Single-residue variants of a minibinder against mitochondrial enoyl-CoA hydratase domain-containing protein 3

The target is enoyl-CoA hydratase domain-containing protein 3, mitochondrial, modelled with this sequence: MSLIKYEENGKIGTITLDNDKQRNALSLELIRELDAKLTEIANERKINVVIIQAEGKVFSSGHNLREIDGAPVEDVANLFEECQALMEKIRNIPQVVISKVHAIATAAGAQLVAASDLAIASDNSLFATPGTLIGLFCHTPAVFVSRNLDRKKAAELLFTGDFITAEEAKIHGLINRVVPLEKLDEETEKFANSVARHSLAVLEAGKKQLYTQLQITNDFDALTYSSDVMVKNSQKPDAVEGIRAFLEKRPAEWSDR

The starting minibinder is: MVTAEEINRMTPDEMDDEISRLIAIVVGITKANMKNPTDELRRQIARGSYLLWYVILQSDLAN

All structures and effects on binding described here are computed, not measured.

The first variant, p.Ser49Asn, changes a serine in binder helix 3 that lies against target Asp162 and Phe163 and hydrogen-bonds to the Phe163 backbone. It ranks level with the starting design, which remains the current lead. Asn49 touches Phe163 without the hydrogen bond, suggesting that this bond is dispensable.

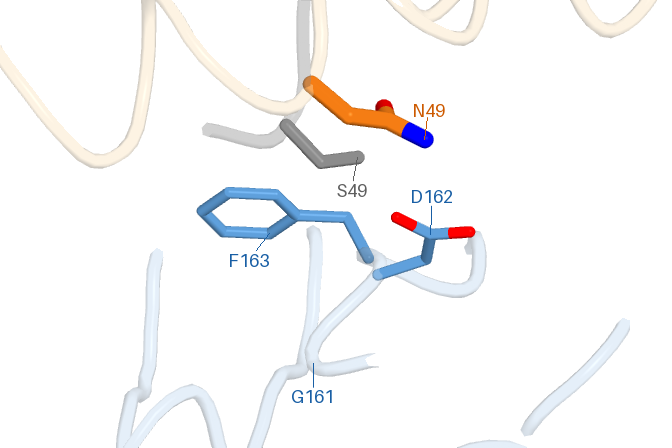
The p.Ser49Asn change, with the old side chain gray, the new one orange, and target Gly161, Asp162 and Phe163 blue. The close-ups each come from a single predicted structure, whose polar contacts are dashed; the discussion ignores those that don't recur across predictions.

In p.Tyr50Trp, the residue replaced only grazes target Leu133. Predicted binding is essentially unchanged, and Tyr50 stays. The larger ring rests more fully on Leu133, but binder Ser49 loses contact with target Asp162, perhaps offsetting any benefit.

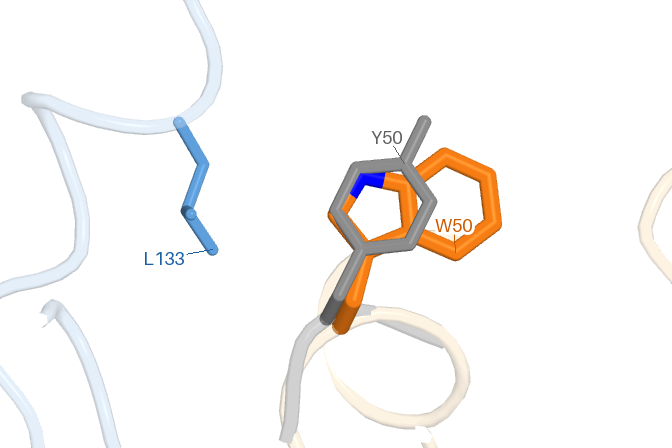
The p.Tyr50Trp change beside target Leu133.

Binder Ile23, in helix 2, contacts target Ile104 and is exchanged in p.Ile23His. The result is a large predicted gain, and this variant becomes the current lead. His23 keeps the Ile104 contact, reaches target Ala103 and Leu126, and hydrogen-bonds to the backbone of target Asn124. Binder Asp16 also gains a salt bridge and a backbone hydrogen bond with target Lys57. Histidine probably suits the site because its compact ring can cover nonpolar side chains while pairing with a polar backbone group.

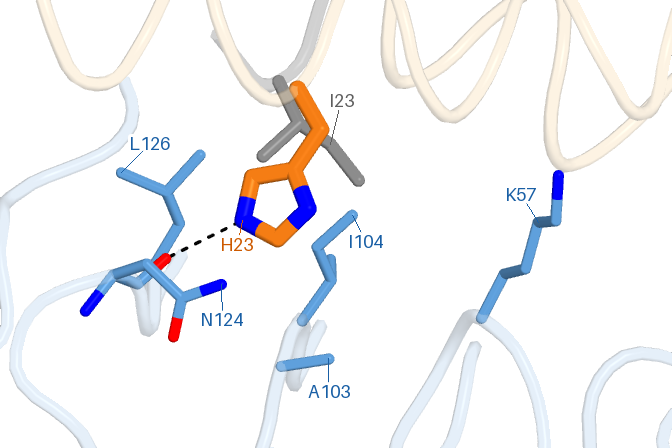
The p.Ile23His change among target Ala103, Ile104, Asn124 and Leu126.

With p.His23Tyr, a larger ring replaces the histidine bonded to target Asn124. The variant ranks lower, so His23 is retained. Tyr23 has the same partners and adds a hydrogen bond to the target Ile104 backbone, but binder Val26 and Lys31 lose their contacts with target Leu126 and Asp123, respectively. Accommodating tyrosine may displace the rest of helix 2.

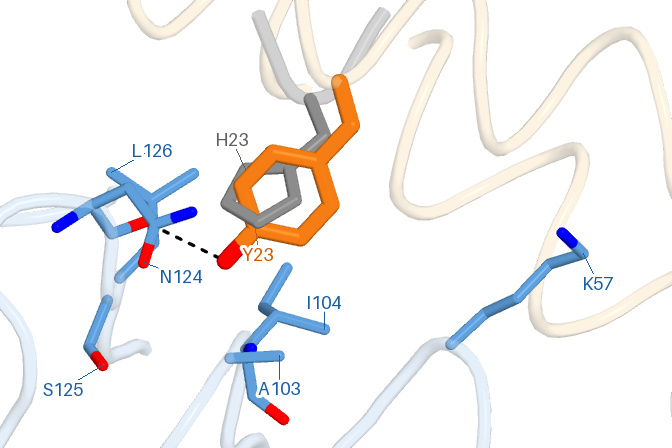
The p.His23Tyr change with target Ala103, Ile104, Asn124 and Leu126.

The p.Ile56Met change affects a helix 3 residue nestled against target Arg23, Val58 and Ile104. This variant is expected to be a weaker binder and is set aside. Methionine trades Arg23 for target Ser61, and its flexible chain may fit less snugly than branched isoleucine.

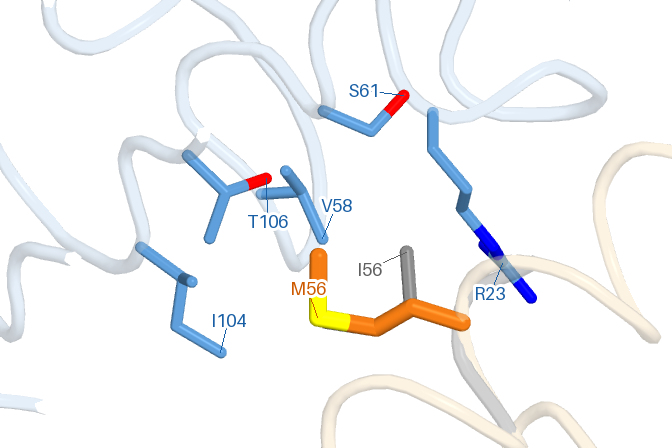
The p.Ile56Met change near target Arg23, Val58, Ser61 and Ile104.

Near the end of helix 3, p.Asp60Ala removes a carboxylate that sits against target Gln22. The variant ranks higher and takes over as the current lead. Ala60 touches target Arg23 as well as Gln22. Alanine favors helices, and it may also spare the cost of partly burying a charge that formed no salt bridge with the target.

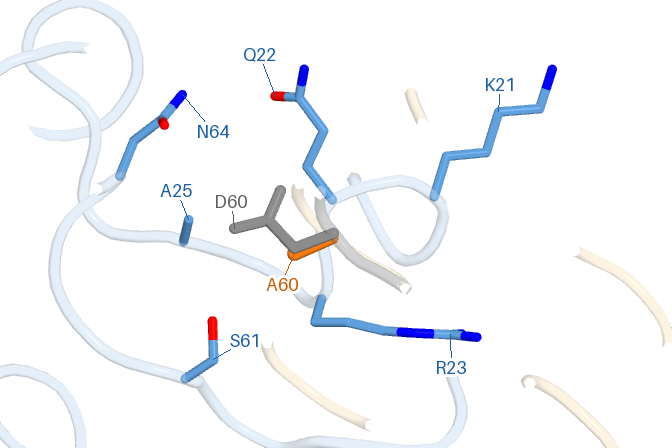
The p.Asp60Ala change beside target Gln22 and Arg23.

In p.Ala46Glu, an acidic side chain replaces an alanine that lightly brushes target Asp162. The ranking hardly moves, and Ala46 stays. Glu46 brings like charges together, but it may be exposed enough for water to screen the repulsion.

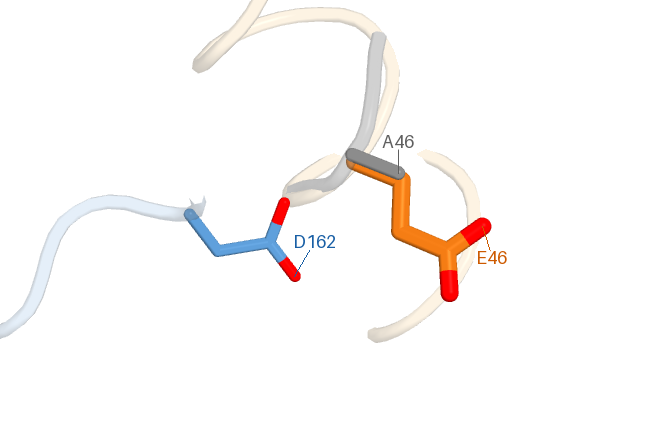
The p.Ala46Glu change next to target Asp162.

Binder Ile45, in marginal contact with target Phe163, becomes its isomer in p.Ile45Leu. There is no clear predicted gain or loss, and the change is not adopted. Leu45 leans on target Asp162. Elsewhere, binder Thr30 meets target Ile164 while binder Lys31 loses its hydrogen bond, shifts that may cancel.

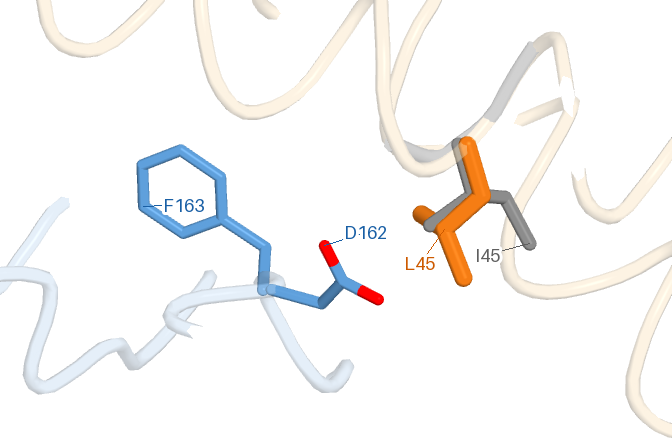
The p.Ile45Leu change with target Asp162 and Phe163.

At the binder's C terminus, p.Asn63Val replaces a residue that touches target Lys21 and hydrogen-bonds to its backbone. The variant ranks alongside the current lead, which is kept. Val63 contacts target Lys21 and Gln22 without that bond, which is probably worth little at a chain end.

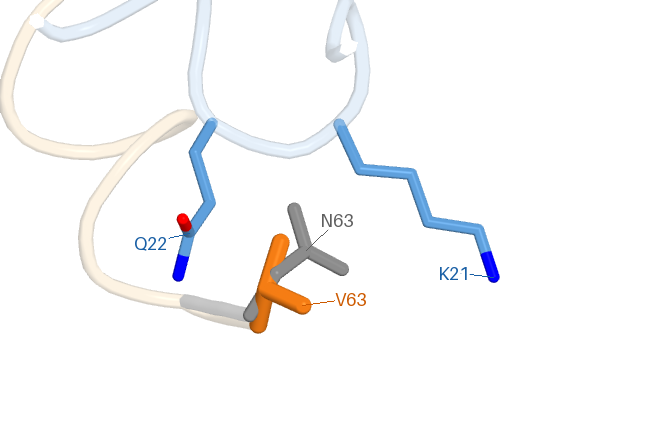
The p.Asn63Val change beside target Lys21 and Gln22.

The p.Ile56Tyr variant puts an aromatic ring where isoleucine meets target Arg23, Val58 and Ile104. It ranks far lower and is dropped. Tyr56 reaches target Ser61 and hydrogen-bonds to target Thr106, but both it and binder Ile19 lose contact with Arg23. The salt bridge from binder Asp16 to target Lys57 also disappears. The ring seems too bulky to fit without disturbing the neighboring helix.

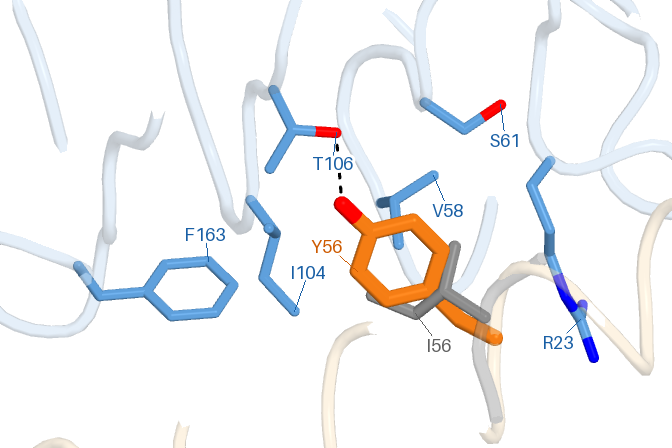
The p.Ile56Tyr change among target Arg23, Val58, Ser61, Ile104 and Thr106.

In p.Ile56Glu, the same isoleucine, with the same target neighbors, gives way to a charged residue. The predicted loss is large, and Ile56 is again retained. Glu56 still touches target Val58 and Ile104 but no longer Arg23, so the likely penalty is an unpaired charge held against a nonpolar surface.

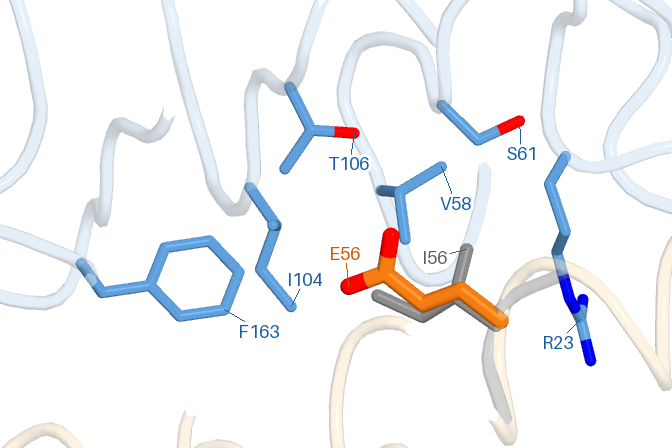
The p.Ile56Glu change near target Arg23, Val58 and Ile104.

On helix 2, p.Val27Thr introduces a hydroxyl where valine rests on target Asn124 and Leu126. Binding is expected to be similar, and Val27 stays. Threonine only skims both residues, which suggests that close packing here contributes little.

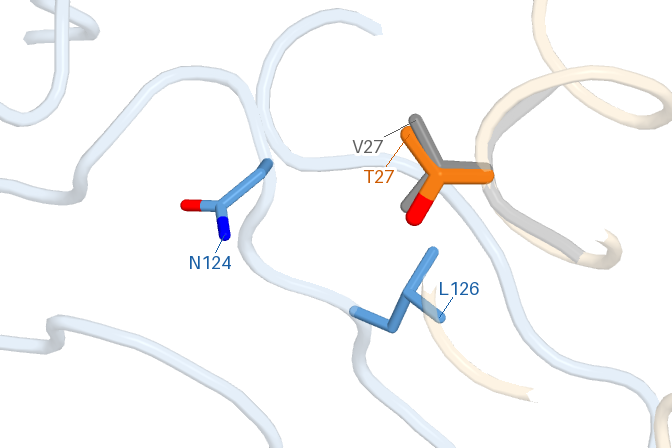
The p.Val27Thr change with target Asn124 and Leu126.

The p.Leu52Val change shortens a side chain that spans target Ile104 and Phe163. It is neutral in the ranking and is not carried forward. Val52 keeps only the Phe163 contact, perhaps tolerated because binder His23 and Ile56 still cover Ile104.

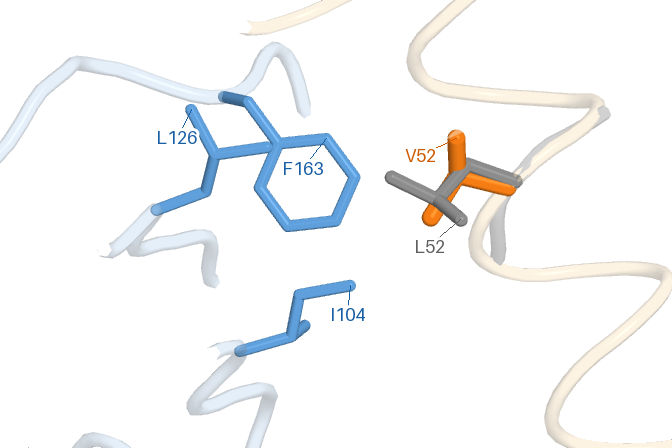
The p.Leu52Val change near target Ile104, Leu126 and Phe163.

Binder Trp53 lies against target Pro130, Leu133 and Ile134, and p.Trp53Tyr gives it a smaller ring. This variant is expected to be a stronger binder and becomes the current lead. Tyr53 exchanges Ile134 for target Thr106, binder Tyr50 settles onto Leu133, and binder Asp16 regains its backbone hydrogen bond with target Lys57. The narrower ring may let the helices seat more closely.

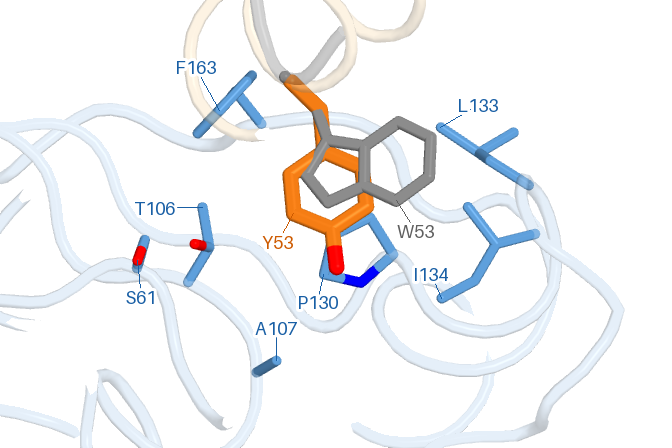
The p.Trp53Tyr change among target Thr106, Pro130, Leu133 and Ile134.

In p.Ile25Ala, the residue trimmed has no persistent contact with the target. The variant ranks about equally, leaving the current lead in place. Ala25 makes no lasting contact either, consistent with a position outside the interface.

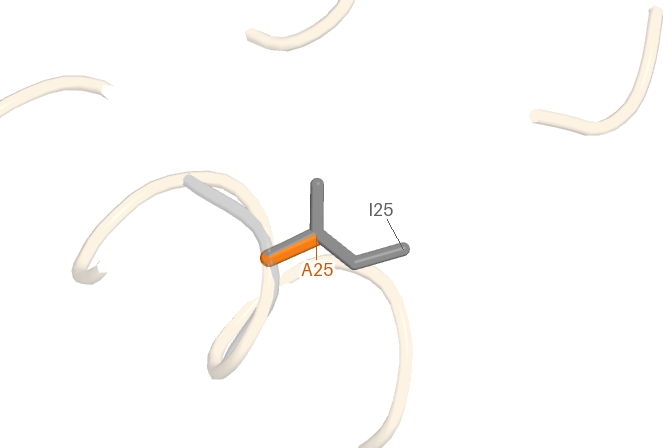
The p.Ile25Ala change, with no target residue near enough to draw.

The p.Leu57Ile change moves the branch point of a side chain just within reach of target Leu65 and Ile134. Predicted binding holds steady, and Leu57 stays. Isoleucine makes only glancing contact with target Ser61 and Leu65, so neither isomer appears to contribute much.

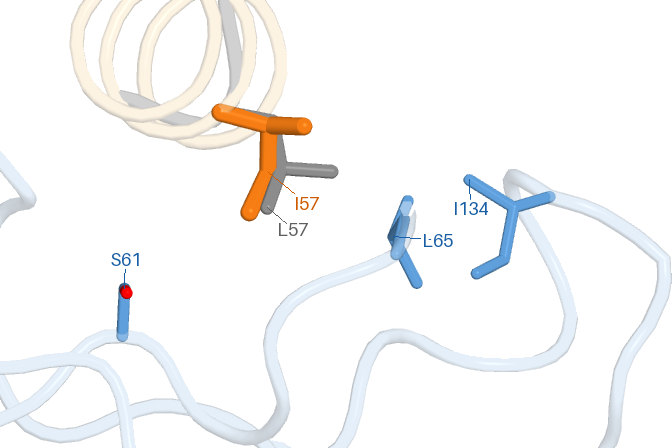
The p.Leu57Ile change near target Ser61, Leu65 and Ile134.

With p.Ser49His, a ring replaces the serine that contacts target Asp162 and Phe163 and bonds to the latter's backbone. The outcome is a predicted loss, and Ser49 is kept. His49 preserves these interactions, but binder Val26 parts from Phe163 and binder Ile45 from Asp162, although other contacts form. Since asparagine is tolerated in the starting design, the greater bulk of histidine is a plausible cause.

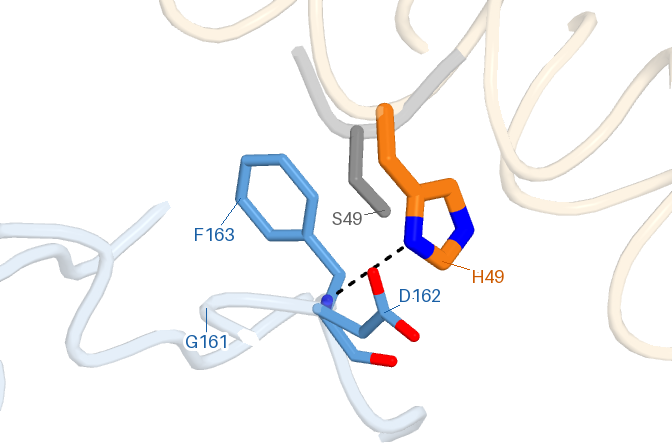
The p.Ser49His change with target Gly161, Asp162 and Phe163.

Binder Ser59 hydrogen-bonds to target Arg23, and p.Ser59Leu makes this position nonpolar. The variant ranks lower and is not adopted. Leu59 lies against Arg23 without the bond, suggesting that nonpolar contact does not make up for a polar partner to the arginine.

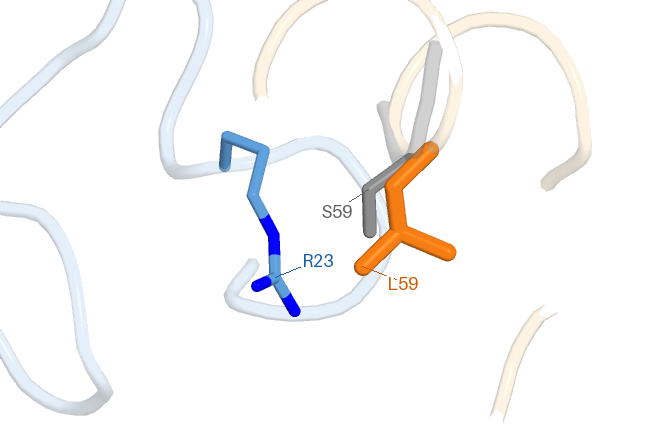
The p.Ser59Leu change beside target Arg23.

The best design overall carries p.Ile23His + p.Trp53Tyr + p.Asp60Ala. It ranks far higher than the start, and its interface is predicted with confidence. Its sequence is: MVTAEEINRMTPDEMDDEISRLHAIVVGITKANMKNPTDELRRQIARGSYLLYYVILQSALAN

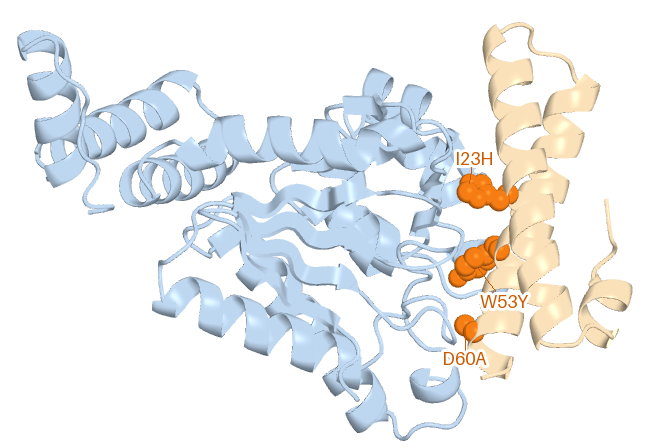
The final complex, with the target pale blue, the binder pale orange and the side chains that differ from the start as orange spheres.

The predictions favor a binder whose helices 2 and 3 cover the target surface around Ile104 with closely fitted side chains. At binder position 23, histidine does best of the residues tried, combining contact with target Ala103, Ile104 and Leu126 with a hydrogen bond to the Asn124 backbone. Position 56 favors branched, nonpolar isoleucine against target Arg23, Val58 and Ile104, and position 53 favors tyrosine over tryptophan beside target Thr106, Pro130 and Leu133. Near target Arg23, the preferred residues are small: a hydrogen-bonding serine at 59 and an uncharged alanine at 60.

Binder positions 25, 27, 45, 46, 50, 52, 57 and 63 each tolerate the one alternative tried. The predictions argue most strongly against tyrosine or glutamate at 56, and also against methionine there, tyrosine at 23, histidine at 49 and leucine at 59. An extra hydrogen bond brings no predicted gain here when the bulkier residue that makes it costs contacts elsewhere.